A surface that mixes exposed nonpolar side chains with charged and polar groups poses a chemical problem: a binder has to cover the greasy parts while compensating any polar group it takes away from water. The site studied here, formed by helices and strands of a BolA-like protein from saccharomyceta fungi, had this mixed character. All structures and binding outcomes came from computer prediction, and none was measured.

Target sequence: MDEYEKKIYGILKSEFEPKSLSVKDVSGGCGSMFAIVVESERFKGIPMIKQHRLVNETLKDEIAQWHGLQLKTKSV

Starting binder, a helical miniprotein of 83 residues: LRRRIRRLIRILRRLVRIMRLFKKFEPRAHRRLKEEVEFQEDEVREVIEAAKKEGDEGAAIEVLEVVVKGGRQLIRMLIRAAQ

The two are predicted to dock like this:
């Protein structure tokens, strides 16, 4: 995992304390397309769209720089 | 609902137009752009389908506005690279 992936991973780990977390730069290291999977108890009782909203708000300044994001959220 | 669909269609049409411009002059950039557009379309489709199931169009619009911003930045970077 490169340094920028570690930055994003750290932000999500701190905010959601996830049971499982995957952050992958799928743009070949260019830092522009990310596939993210977040499994967290903090998503319990929340519909998927609102789970996505929480992650997007946490990462809003970073996502604005990206070309694309595929996000999957899981409640525990 | 109809206004939101039109906005998404405009964004997709813009991305397709940029793909056509790059295919002829920048084939590597065209392939990369195509992959990124398809990546973005999959996320948009997933969010739209979830919005139909959950019935929460307001939250779906907020999510899509974030995704659309990322797509616009990609378009700007490709235009700069073509210059």
């Amino acid at each position: 995992m490169d340094e920028y992936e570690k930055k994003i991973y750290g932000i999500l780990k701190s905010e959601f304390e996830p049971k499982s977390l995957s952050v992958k730069d799928v743009s070949g290291g260019c830092g522009s397309m990310f596939a993210i999977v977040v499994e967290s108890e903090r998503f319990k009782g929340i519909p998927m769209i609102k789970q996505h909203r929480l992650v997007n708000e946490t990462l809003k300044d970073e996502i604005a720089q990206w070309h694309g994001l595929q996000l999957k959220t899981k409640s525990v | 609902l109809r206004r939101r669909i039109r906005r998404l269609i405009r964004i997709l049409r813009r991305l397709v137009r940029i793909m056509r411009l790059f295919k002829k002059f920048e084939p590597r950039a065209h392939r990369r752009l195509k992959e990124e557009v398809e990546f973005q379309e999959d996320e948009v489709r997933e969010v739209i389908e979830a919005a139909k199931k959950e019935g929460d169009e307001g939250a779906a619009i907020e999510v899509l506005e974030v995704v659309v911003k990322g797509g616009r930045q990609l378009i700007r970077m490709l235009i700069r690279a073509a210059q």

The starting binder could not be placed on the target with confidence. Each trial mutated the working design, meaning the best binder up to that point, and was compared with it.

In trial 1, E36->P and A60->V were expected to reduce affinity, and the starting sequence was kept. The mutations lay in the binder's second and third helices. Proline tends to disrupt a helix, but with no reliable pose before or after, contacts could not explain the result.

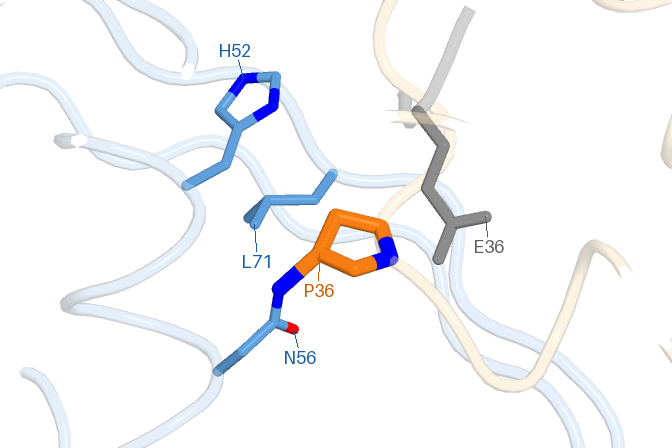
E36->P near target H52, N56 and L71, with the old side chain in gray, the new one in orange and target residues in blue. In every panel, a dashed line is a polar contact in that particular model; some don't hold up in repeat predictions, and the text doesn't count them.

Trial 2 paired E36->D with F39->L, both in the second helix, for a large expected enhancement of affinity. This became the working design. A defined pose emerged, in which binder D36 made a backbone hydrogen bond to Q70 on a target strand and binder L39 grazed the same glutamine. Shorter side chains may have let the helix settle against the strand, though their contributions could not be separated.

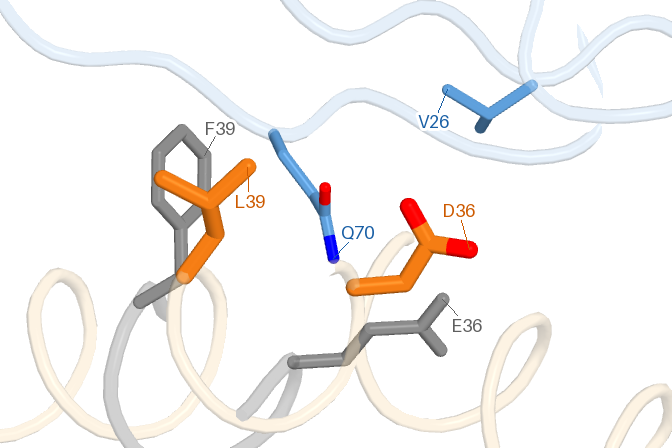
E36->D and F39->L with target V26 and Q70.

E46->D and A51->D, in trial 3, were expected to reduce affinity sharply and were discarded. Like the glutamate before it, binder D46 lay against target M48 and formed a salt bridge with K72, while position 51 still only brushed target I49. Some contacts formed elsewhere, but the hydrogen bonds from binder D36 and Q40 to target Q70 were lost, as was the salt bridge from binder E54 to target K50. The shorter acid may have shifted the helix to reach its partner.

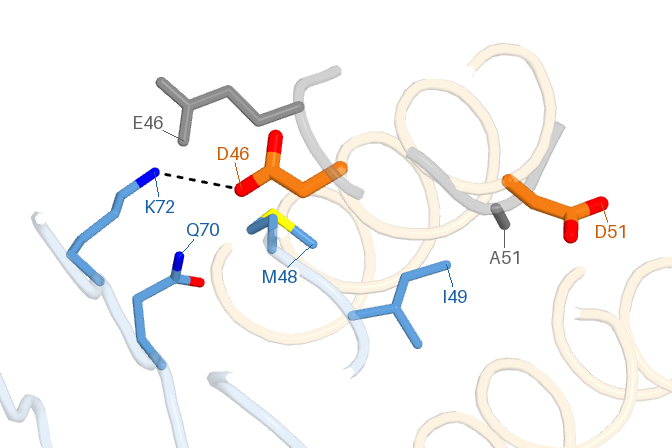
E46->D and A51->D with target M48, I49, Q70 and K72.

Trial 4 combined E46->D with L74->K, and again a large reduction in affinity was expected. No dependable pose remained, and neither mutation was kept. L74, in the binder's third helix, had lightly touched target M33 and Q70. A charge there may have been costly to bury, although the shortened acid at 46 was also a suspect.

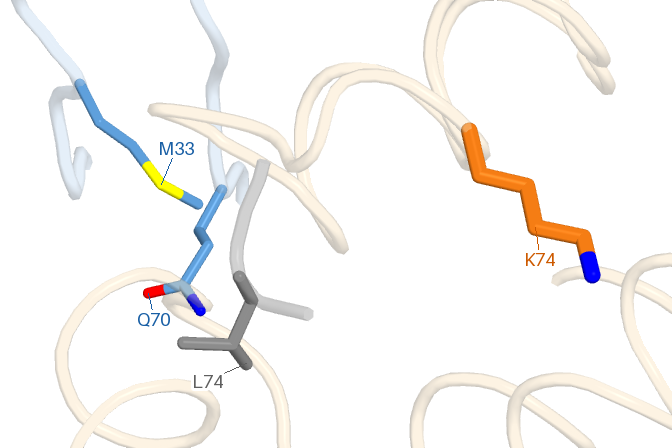
L74->K with target M33 and Q70.

For trial 5, Q40->E and E54->F were expected to reduce affinity greatly, so the working design stood. Binder Q40 had hydrogen-bonded to target Q70, and E54, in the loop after the second helix, had rested on target I49 and paired with K50. The variant had no clear pose. Glutamate lacks the hydrogen-bond donor of glutamine, and phenylalanine replaced a charge with a bulky ring, so either could have been responsible.

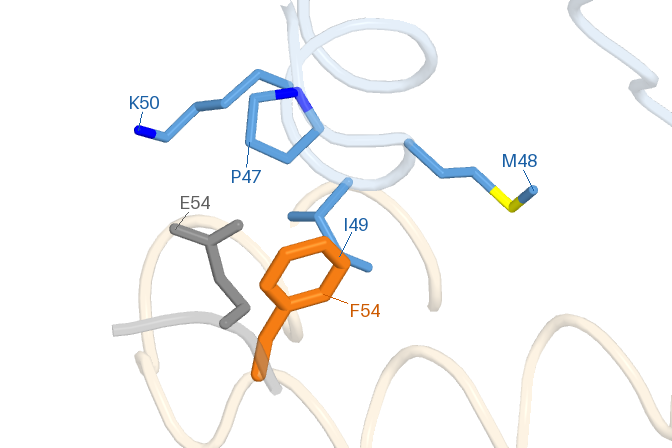
E54->F with target P47, M48, I49 and K50.

The mutations of trial 6, V47->Y and A60->I, were expected to reduce affinity and were dropped. Binder V47 had skimmed target M48, I49 and H52, whereas the tyrosine pressed against M48 and H52. Position 60 stayed in slight contact with target I49. New contacts appeared elsewhere, but binder D36, Q40 and E43 gave up their hydrogen bonds or packing with target Q70. The added bulk perhaps levered the helix away from that residue.

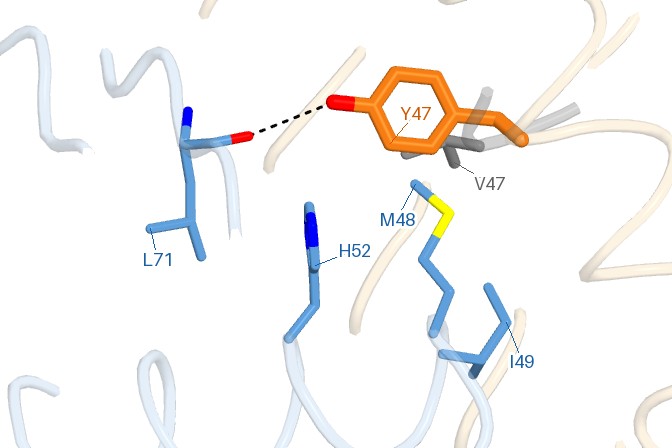
V47->Y with target M48, I49, H52 and L71.

With E54->F and E62->M in trial 7, a steep reduction in affinity was expected, and the pair was rejected. Binder E62, in the third helix, had sat close to the like charge of target E57. Methionine removed that potential repulsion, yet the pose became uncertain. The phenylalanine shared with trial 5 was a plausible cause, though it was never tested alone.

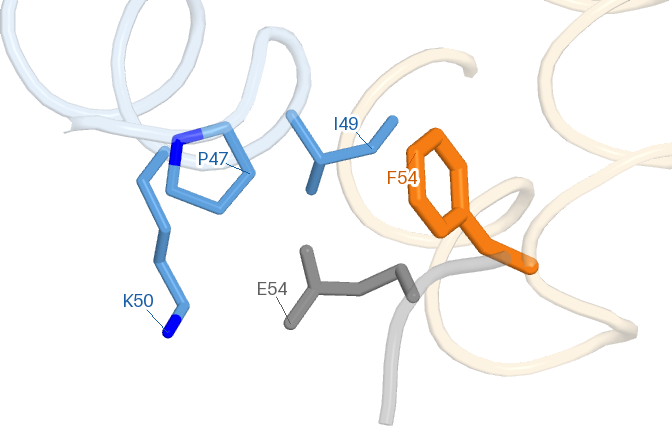
E54->F with target P47, I49 and K50.

Trial 8 introduced A60->T and G70->A, which were expected to reduce affinity substantially and were not retained. Both sat in the third helix, with A60 just reaching target I49 and G70 just reaching target M33, G68 and L69. The variant could not be placed reliably, possibly because these close approaches left little room for extra atoms.

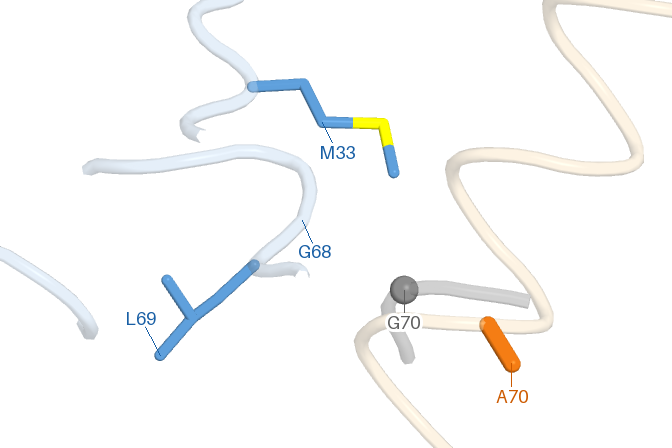
G70->A with target M33, G68 and L69.

Q40->Y and M77->Y followed in trial 9, with a large expected reduction in affinity, and were set aside. Binder Y40 traded the hydrogen bond to target Q70 for packing. Y77, in the third helix, extended the methionine's contact with target S27 to V26 and M33. Meanwhile binder D56 and A59 came off target K50, and binder V66 came off target N56, suggesting that the rings were accommodated at the expense of the other end of the interface.

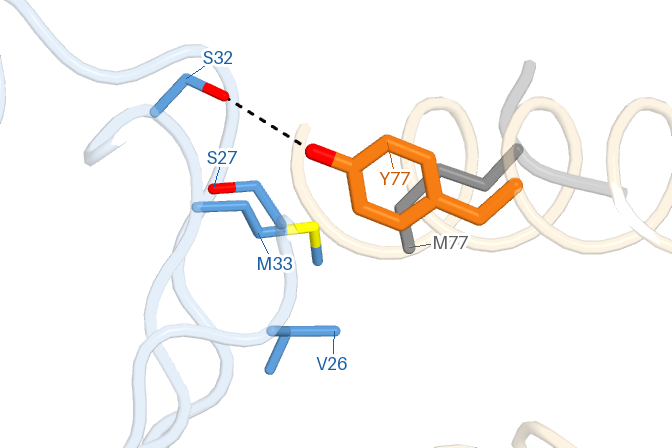
M77->Y with target V26, S27, S32 and M33.

In trial 10, E46->M and Q73->L were expected to reduce affinity strongly, leaving the working design unchanged. Binder M46 still lay on target M48 but could not form the salt bridge with K72. L73, in the third helix, met target M33 and H67 just as the glutamine had. Among other shifts, binder V66 lost target N56. The broken charge pair probably contributed, but could not account for the shorter acid's poor showing in trial 3.

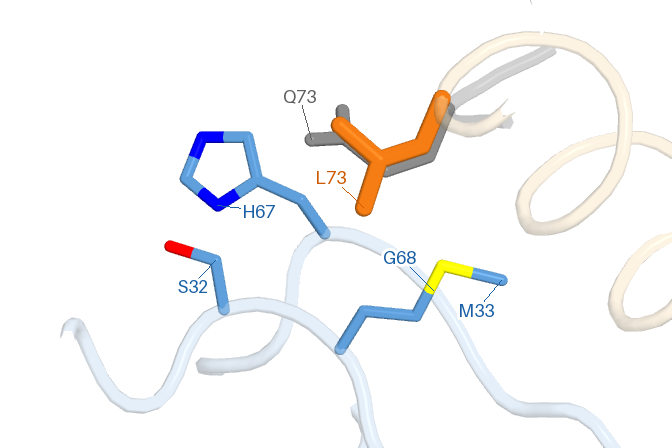
Q73->L with target S32, M33, H67 and G68.

Trial 11 made L39->F and D42->N, which were expected to enhance affinity, and this variant became the working design. Where the leucine had only grazed target Q70, the restored phenylalanine lay across V37, Q70, L71 and K72. Position 42, also in the second helix, made no stable target contact in either form. Binder D36 gained packing on target V26 and binder E62 paired with target R53, while binder D56 lost its salt bridge to K50. The ring's broad coverage of the strands was the likeliest explanation, though removing a charge at 42 may have helped. The return of F39 also hinted that E36->D had been the useful part of trial 2.

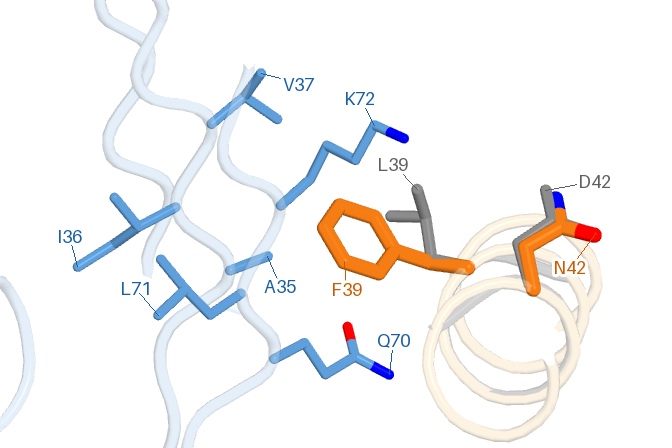
L39->F and D42->N with target A35, I36, V37, Q70, L71 and K72.

H30->Y and V66->I, in trial 12, were expected to leave affinity about the same and were not adopted. Position 30, in the second helix, had no lasting target contact, and I66, in the third, covered target N56 and L69 as the valine had. The salt bridge between binder E62 and target R53 disappeared with little apparent cost.

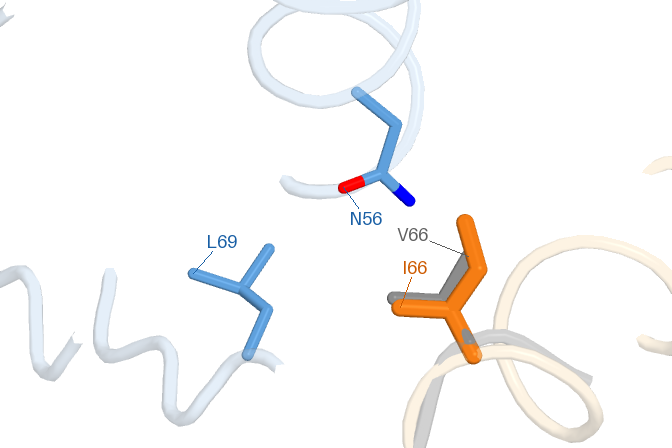
V66->I with target N56 and L69.

Trial 13 joined E62->Q to Q73->L, for a large expected reduction in affinity, and both were discarded. The neutral Q62 avoided the like charge of target E57 but gave up the salt bridge with R53, only brushing the two. Binder L73 again kept the contacts with target M33 and H67. Because trial 12 had tolerated losing that bridge, suspicion fell on the leucine shared with trial 10, although its contacts showed no defect.

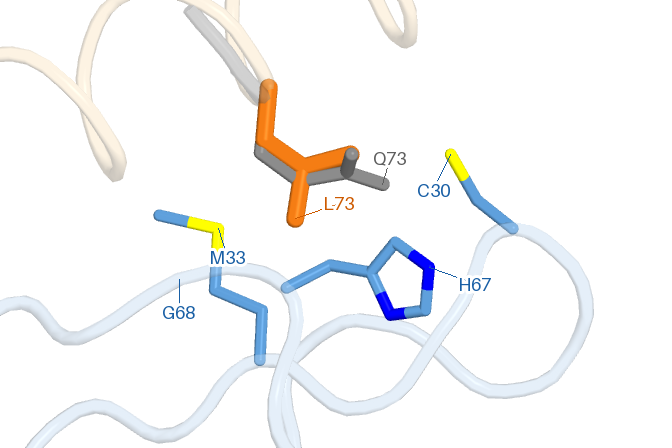
Q73->L with target C30, M33, H67 and G68.

Little change in affinity was expected from Q40->T and E54->P in trial 14, and the working design was retained. Binder T40 preserved the hydrogen bond to target Q70. P54 no longer engaged target I49 or K50, and packing on target V26, M48 and K50 loosened elsewhere. The salt bridge from 54 thus appeared dispensable, so any harm from phenylalanine there more likely came from its bulk or hydrophobicity.

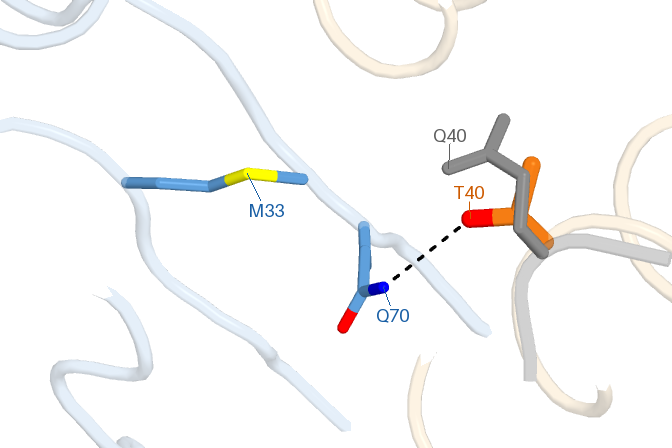
Q40->T with target M33 and Q70.

In trial 15, A50->F and A60->G were expected to reduce affinity considerably and were rejected. Binder F50, in the second helix, met target M48 and I49 as the alanine had, and G60 still skimmed I49. However, binder D36 lost target V26, E46 lost M48, and E54 lost its salt bridge with K50. The ring may have acted as a wedge, and glycine may have destabilized the third helix.

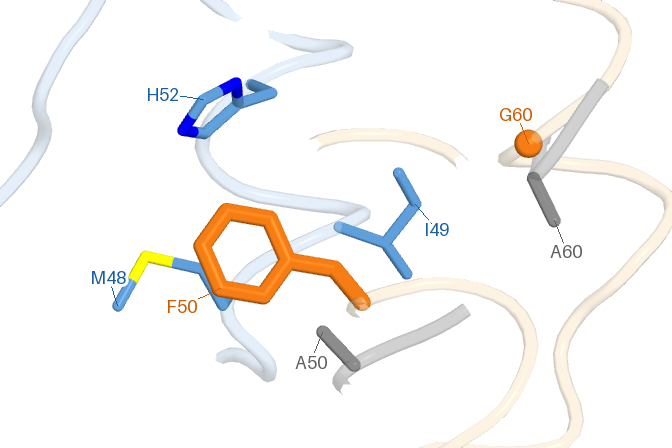
A50->F and A60->G with target M48, I49 and H52.

Trial 16 tested G58->E with V66->I, and affinity was expected to stay essentially unchanged, so neither was carried forward. Position 58, in the third helix, made no persistent target contact, and I66 again lay on target N56 and L69. Binder D56 regained its salt bridge with target K50 without evident benefit.

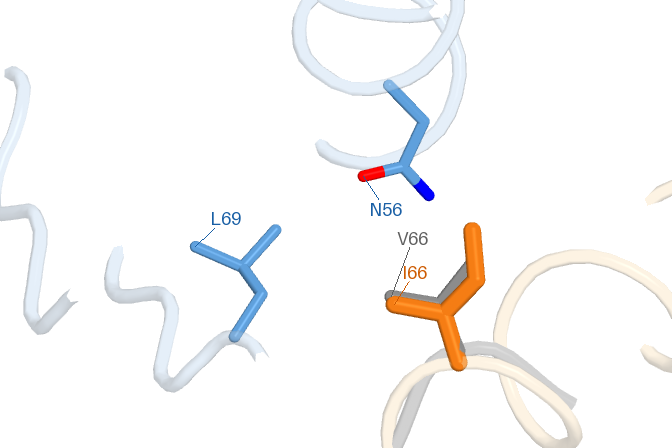
V66->I with target N56 and L69.

The best design overall came from trial 11. It differed from the start only by E36->D and D42->N, yet it had a confidently modelled interface and a greatly enhanced expected affinity.

Final binder: LRRRIRRLIRILRRLVRIMRLFKKFEPRAHRRLKEDVEFQENEVREVIEAAKKEGDEGAAIEVLEVVVKGGRQLIRMLIRAAQ

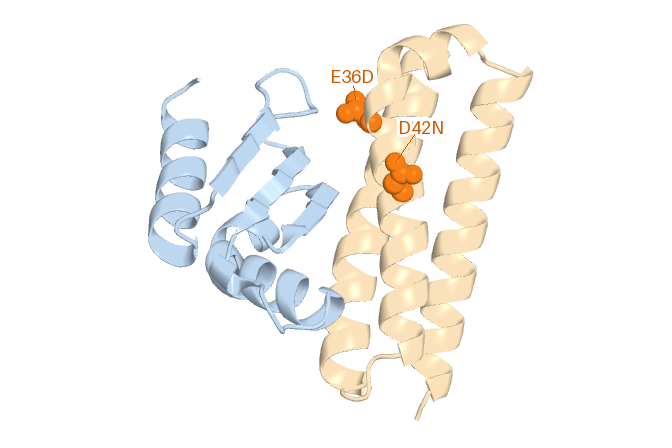
The final complex, with the target in pale blue, the binder in pale orange and side chains that differ from the start as orange spheres.

The predictions favored a binder whose second helix lay along the target's strands. That meant aspartate at 36 near target V26 and Q70, an aromatic ring at 39 across target V37 and Q70 to K72, and a neutral hydrogen-bonding residue, glutamine or threonine, at 40. Binder E43 bonded to the backbone of target L71, and a full-length glutamate at 46 spanned target M48 and K72.

Around target M48 and I49, the favored residues were compact: valine at 47 and alanine at 50 and 60. In the third helix, binder V63 covered target I49, H52 and R53, valine or isoleucine suited 66, K69 bonded to the backbone of target I63 and W66, and glutamine was preferred at 73. Binder acids at 54, 56 and 62 complemented target K50 and R53, though individual salt bridges there appeared expendable.

The predictions disfavored designs with aromatic rings at 40, 47, 50, 54 or 77, a shortened or neutral residue at 46, a replacement for A60 or G70, leucine at 73, or lysine at 74. Since mutations always came in pairs, these preferences remained inferences, best supported where a position had been tested repeatedly.